The surface covered by this nanobody, on a gamma-glutamylcyclotransferase family protein from Sedimenticola hydrogenitrophicus, consists mostly of loops. It offers exposed backbone, an aspartate and a patch of nonpolar side chains.

Target sequence: MTTKLLFVYGTLLRGAGHPMHQVLLGQSDFVSPGRLQARLYAVQDYPGAVVSDRSDEWVHGELYAMRDPLTLLKRLDRYEACSEESPQPHEYRREIRSILLPDGAHRPAWVYLYLRDTARLQAIPSGYYLEPPRPAGPQ

Starting nanobody: QVQLVESGGALVQPGGSLRLSCAASGFTVSSYRMRWYRQAPGKEREWVAGMGRGGSYTSYEDSVKGRFTISRDDARNTVYLQMNSLKPEDTAVYYCNVFRGKQYWGQGTQVTVSS

Here is the predicted structure of the unmutated complex.
Amino acid sequence: MTTKLLFVYGTLLRGAGHPMHQVLLGQSDFVSPGRLQARLYAVQDYPGAVVSDRSDEWVHGELYAMRDPLTLLKRLDRYEACSEESPQPHEYRREIRSILLPDGAHRPAWVYLYLRDTARLQAIPSGYYLEPPRPAGPQ
Amino acid sequence: QVQLVESGGALVQPGGSLRLSCAASGFTVSSYRMRWYRQAPGKEREWVAGMGRGGSYTSYEDSVKGRFTISRDDARNTVYLQMNSLKPEDTAVYYCNVFRGKQYWGQGTQVTVSS
Repeated sequence: MTTKLLFVYGTLLRGAGHPMHQVLLGQSDFVSPGRLQARLYAVQDYPGAVVSDRSDEWVHGELYAMRDPLTLLKRLDRYEACSEESPQPHEYRREIRSILLPDGAHRPAWVYLYLRDTARLQAIPSGYYLEPPRPAGPQ
Repeated sequence: QVQLVESGGALVQPGGSLRLSCAASGFTVSSYRMRWYRQAPGKEREWVAGMGRGGSYTSYEDSVKGRFTISRDDARNTVYLQMNSLKPEDTAVYYCNVFRGKQYWGQGTQVTVSS
């Protein structure tokens, strides 16, 4: 099975400030926000998602349509350290998963899922790597 | 007990310069991705500049490239945003940010660019 859709939920998000987001913008088109049935964890200073069978666990992110999936996914595999050349065991694997869109539709998309042990990682129950905007003004 | 405290915001004329500081405690700034965001009245908070671990990269939003510079002082555990050639559209509250288990934000510092 294949798809040209990519779901990102971490450092590749709009507004997360990583240079690889510019690569994403140059080789894909934003489609929609979406969510993945998964649990989000803090892995040092970046997030990792693990799929969940629980209907109340969601990871929120952005869906992109890749213009050339082979070229873009090859670059992203190296960024996520899960290419054929990357040392084992990989921290992430790329899988096709069902993404729920705001209109209730489900779309199959590539997702980078965290592979290592989560027993000692801090969960992020909200499922948001980037928190929703705060009200304007000092806190 | 992560804490971020921004300072250096002021009222300046167009074309002026400011340096913002973000004093961090509870973690070492060089070990984490550090970011600056800003929020203008009635708008959503937007990313401005970022720095990777150990300075592995710096990155900037297109409208500030060439005018703003993110840097850090490891001895003071402080991150800076040097802002040159300021424009009225740079008027906003500027926030320092780190992700360490969750997102942490400072209180913000007000920058106003007005003739």

Residues are numbered sequentially along each chain, without antibody conventions. All structures and binding effects are computed predictions, not measurements.

Initially, binder R33 and R53 form salt bridges with target D45. Binder R35, Y37, W47, Y57 and S59 line the target's G15–P19 stretch, while binder F99 rests against target A42, D45, Y46, I124 and Y129. Each mutant is compared with its parent, the best design so far.

## Mutant 1: R53F, G101E, Q103E

There is reason to expect that R53F, G101E and Q103E together make binding much weaker. In the parent, R53 pairs with target D45 and hydrogen-bonds to Q44, which phenylalanine cannot do. Binder Q103 bonds to the backbone of target Y129 and lies against E131, so a glutamate here might be repelled. The mutant cannot be placed reliably on the target, leaving these explanations untested.

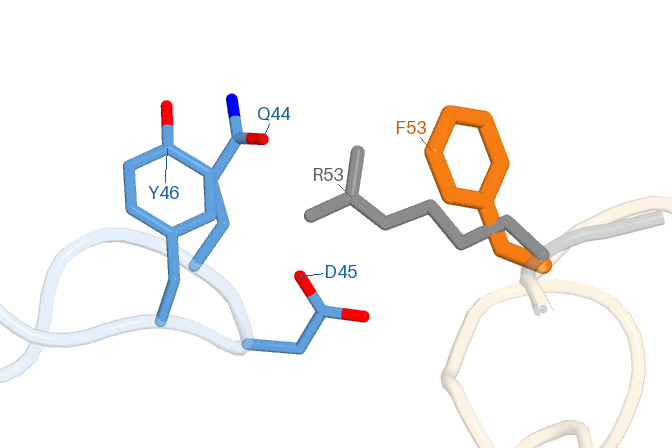
R53F overlaid on the parent's pose, with the old side chain gray, the new one orange and target Q44, D45 and Y46 blue. Here and below, any dashes link polar atoms that lie close in one sampled model; some don't hold up in repeat predictions, and the text doesn't count them.

## Mutant 2: Y32R, Y57H

Y32R and Y57H in the binder are expected to lower affinity sharply. The parent's Y32, in CDR1, leans on target D45, and its Y57, in CDR2, covers target H18 and P19. No dependable complex emerges, but the loss of broad aromatic surface at either site is a plausible cause.

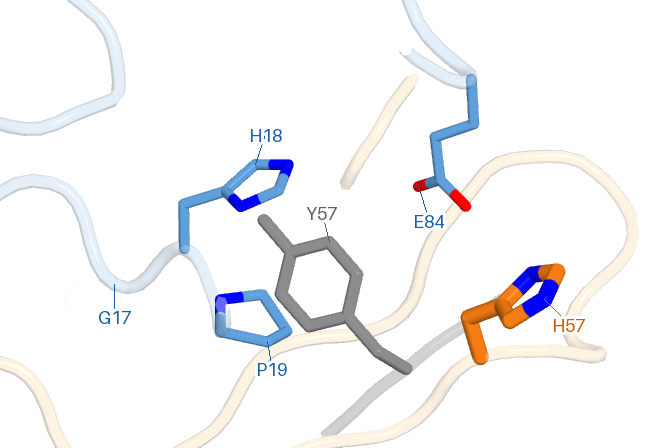
Y57H beside target G17, H18, P19 and E84.

## Mutant 3: R35K, R53K, G101A

For R35K, R53K and G101A, the prediction is that binding deteriorates. Binder R35 hydrogen-bonds to target Y129 and the A16 backbone, whereas K35 only grazes A16. Binder K53 keeps the salt bridge to target D45 but loses the bond to Q44, and binder R33, S59 and W105 also shed contacts. New packing of A101 against target Q122 apparently does not compensate.

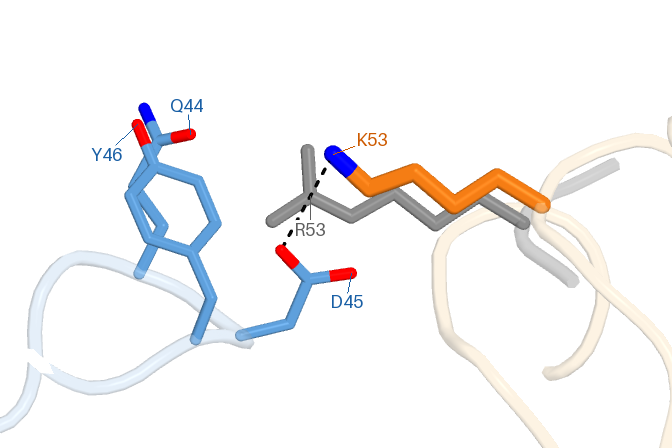
R53K beside target Q44, D45 and Y46.

## Mutant 4: Y57F, R100M

The computed change for Y57F with R100M is a large decrease in binding. One mutation removes the hydroxyl from the ring over target H18 and P19, and the other removes a CDR3 charge that merely brushes target Q44. These contacts do not explain so large an effect, and the mutant's position is uncertain.

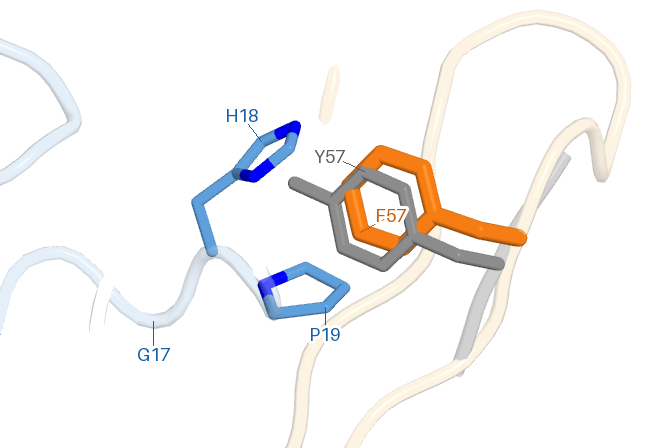
Y57F beside target G17, H18 and P19.

## Mutant 5: R33H, Y57H, S59D

R33H, Y57H and S59D greatly weaken predicted affinity, and no clear binding geometry results. Histidine is shorter than arginine and mostly neutral, so it probably cannot reproduce R33's hold on target D45. Aspartate puts a charge where S59 meets the target's G17 backbone and P19, while Y57H shrinks the neighbouring ring.

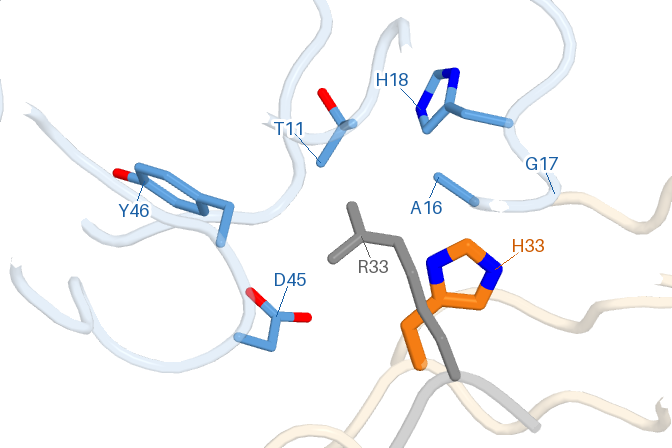
R33H with target A16, G17, H18 and D45.

## Mutant 6: R33K, R53K

R33K with R53K is predicted to bind worse. Binder K53 still pairs with target D45, but K33 leaves that residue and only skims target T11 and H18. Both charges are preserved, which suggests that arginine's reach and branched hydrogen-bonding group matter beyond charge alone.

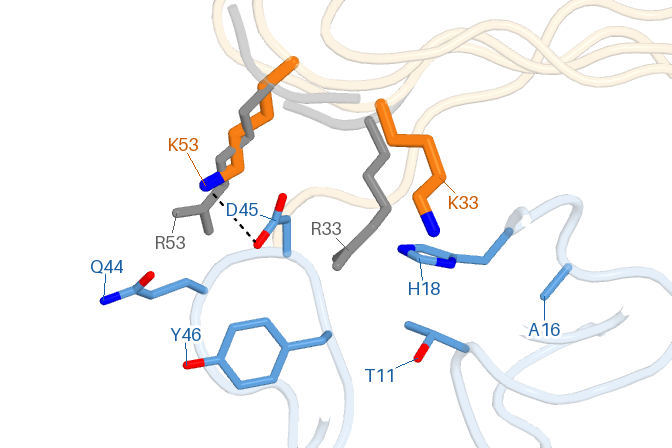
R33K and R53K with target T11, H18, Q44 and D45.

## Mutant 7: R53S, S59N, G101E

There is reason to expect that R53S, S59N and G101E make binding stronger. Binder N59 retains serine's contacts with the target's G17 backbone and P19. E101 settles against target Q122, where glycine made only glancing contact. S53 gives up the salt bridge to target D45, which therefore seems dispensable here. No single mutation can take the credit, and all three pass into the new parent.

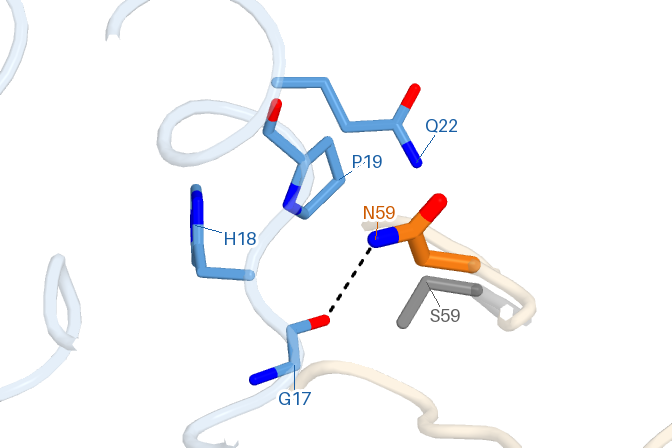
S59N beside target G17, H18, P19 and Q22.

## Mutant 8: R100K, E101G, K102T

R100K, E101G and K102T in CDR3 are expected to lower affinity. Glycine loses the glutamate's packing against target Q122. Binder position 100 stays marginal to the interface, and position 102 has no persistent contact before or after. The lost packing is the clearest change, although altered loop conformation could also contribute.

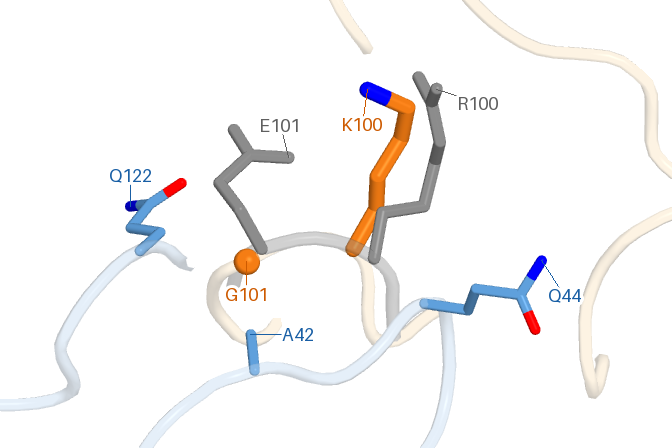
E101G and R100K with target A42, Q44 and Q122.

## Mutant 9: S53K, E101G

With S53K and E101G, modelled binding holds about steady. Binder K53 lies against target D45 and G101 hydrogen-bonds through its backbone to target Q122, while binder R33 loses part of its hold on D45. Gains and losses may cancel, so glutamate at 101 does not appear essential. The parent is retained.

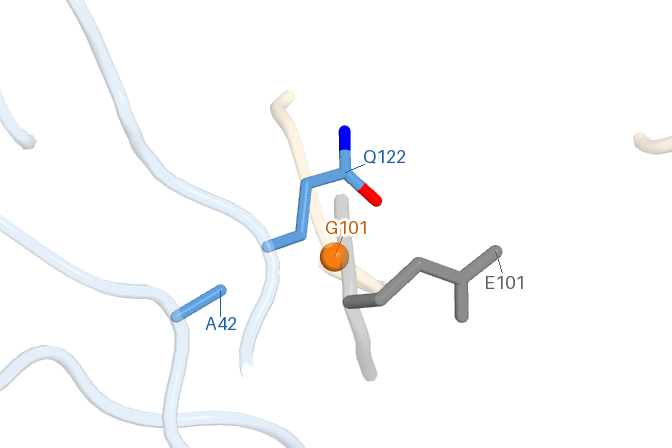
E101G beside target A42 and Q122.

## Mutant 10: N59S, F99Y, R100G

N59S, F99Y and R100G bring a large decrease in computed binding, with no trustworthy placement on the target. Serine at 59 simply restores the starting residue. Tyrosine adds a hydroxyl that may fit poorly among target A42, Y46, I124 and Y129, and an adjacent glycine may loosen CDR3. Their effects cannot be separated.

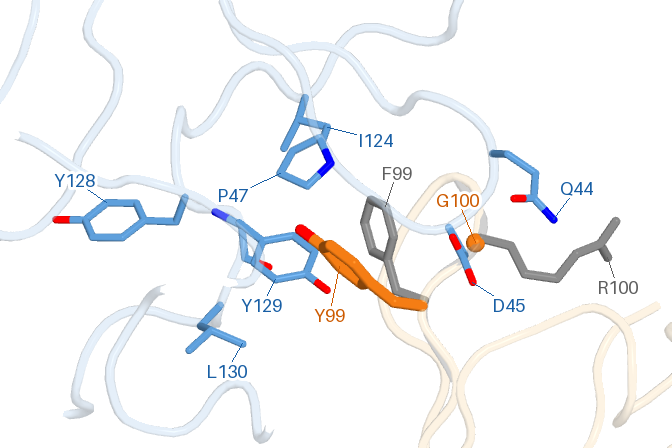
F99Y and R100G overlaid on the parent's pose, with target Q44, D45, I124 and Y129.

## Mutant 11: Y32L, R33Y

Y32L and R33Y weaken predicted affinity. Binder L32 still meets target D45 but no longer Q44. Y33 keeps a backbone bond to target D45 and gains hydrogen bonds to the A16–H18 backbone, but cannot form arginine's salt bridge. The new bonds apparently fail to offset the lost charge or packing.

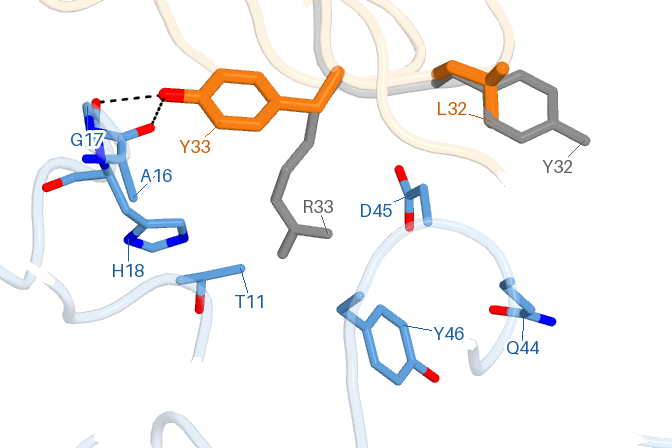
R33Y and Y32L with target A16, G17, H18, Q44 and D45.

## Mutant 12: R33K, N59L, E101S

R33K, N59L and E101S are predicted to make binding far worse. The complex is too uncertain to inspect, so the parent supplies the clues. Lysine may lose target D45, as in mutant 6. Leucine's side chain cannot hydrogen-bond to target G17, and serine offers target Q122 less surface.

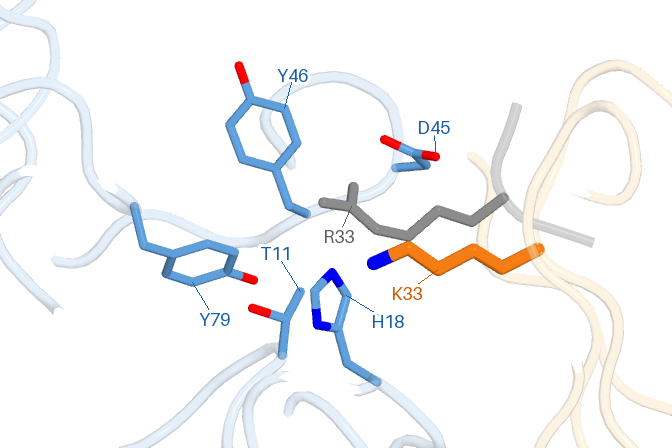
R33K with target T11, H18, D45 and Y46.

## Mutant 13: R35V, S53K

There is reason to expect that R35V with S53K makes binding stronger. Valine surrenders R35's bonds to target A16 and Y129, and the binder shifts. K53 forms a salt bridge with target D45, while R33 leaves that aspartate to bond to the target's A16 and G17 backbone and lie against H18. The smaller residue at 35 may make room for this rearrangement, although neither mutation is tested alone. This mutant becomes the parent.

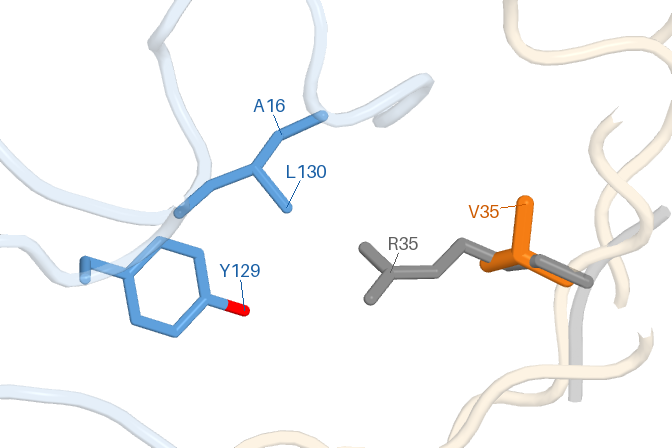
R35V with target A16, Y129 and L130.

## Mutant 14: Y57D, R100L

Y57D and R100L are expected to lower affinity severely, and the binder finds no well-defined seat. Aspartate is a poor substitute for a ring covering target H18 and P19. Leucine removes a positive charge at the fringe of target A42, Q44 and D45, which may add to the loss.

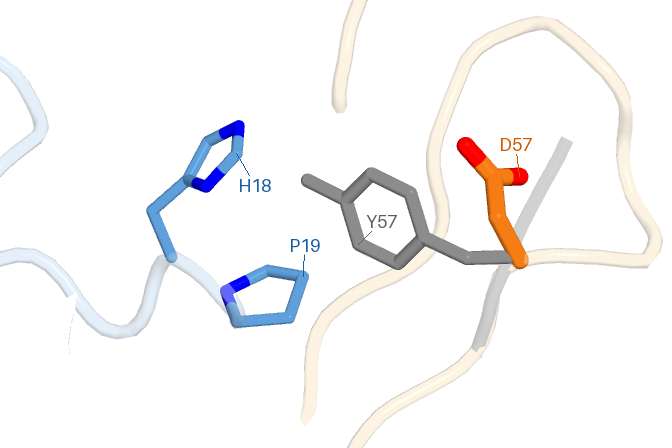
Y57D overlaid on the parent's pose, beside target H18 and P19.

## Mutant 15: R33H, Y57M, E101I

With R33H, Y57M and E101I, predicted binding deteriorates greatly, again without a reliable complex. Histidine may not reach the target's A16 and G17 backbone. Methionine lacks the flat face that tyrosine presents to target H18 and P19, and isoleucine brings a nonpolar branch to target Q122.

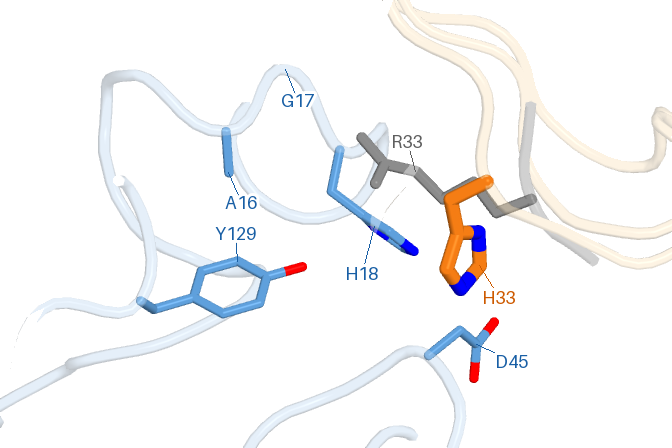
R33H with target A16, G17, H18, D45 and Y129.

## The resulting interface

The best design is mutant 13, which differs from the start by R35V, R53K, S59N and G101E. It is predicted to bind far better than the starting nanobody, with moderate confidence in the modelled interface.

Final nanobody: QVQLVESGGALVQPGGSLRLSCAASGFTVSSYRMVWYRQAPGKEREWVAGMGKGGSYTNYEDSVKGRFTISRDDARNTVYLQMNSLKPEDTAVYYCNVFREKQYWGQGTQVTVSS

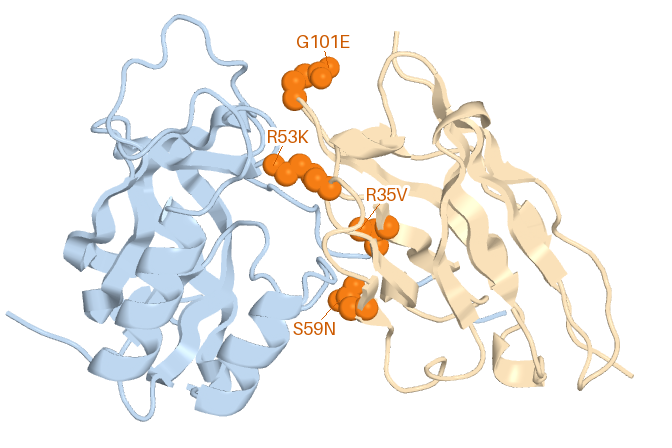
The final complex, with the target pale blue, the binder pale orange and side chains that differ from the start as orange spheres.

Along the target's G15–P19 stretch, the predictions favor side chains that hydrogen-bond to backbone, namely binder R33, Y37 and N59, with aromatic cover from W47 and Y57. They favor keeping F99 against the patch around target Y46, I124 and Y129. A small nonpolar residue at binder position 35 works in combination with a lysine at 53 that pairs with target D45. Binder E101 suits target Q122 but seems replaceable.

The changes to avoid are replacements of binder R33, Y57, F99 or even the peripheral R100. Every mutant altering one of them loses predicted affinity, including those with conservative substitutions, although each also carries other mutations and F99 is changed only once. An individual salt bridge or hydrogen bond, by contrast, can be given up when the accompanying changes suit the surface.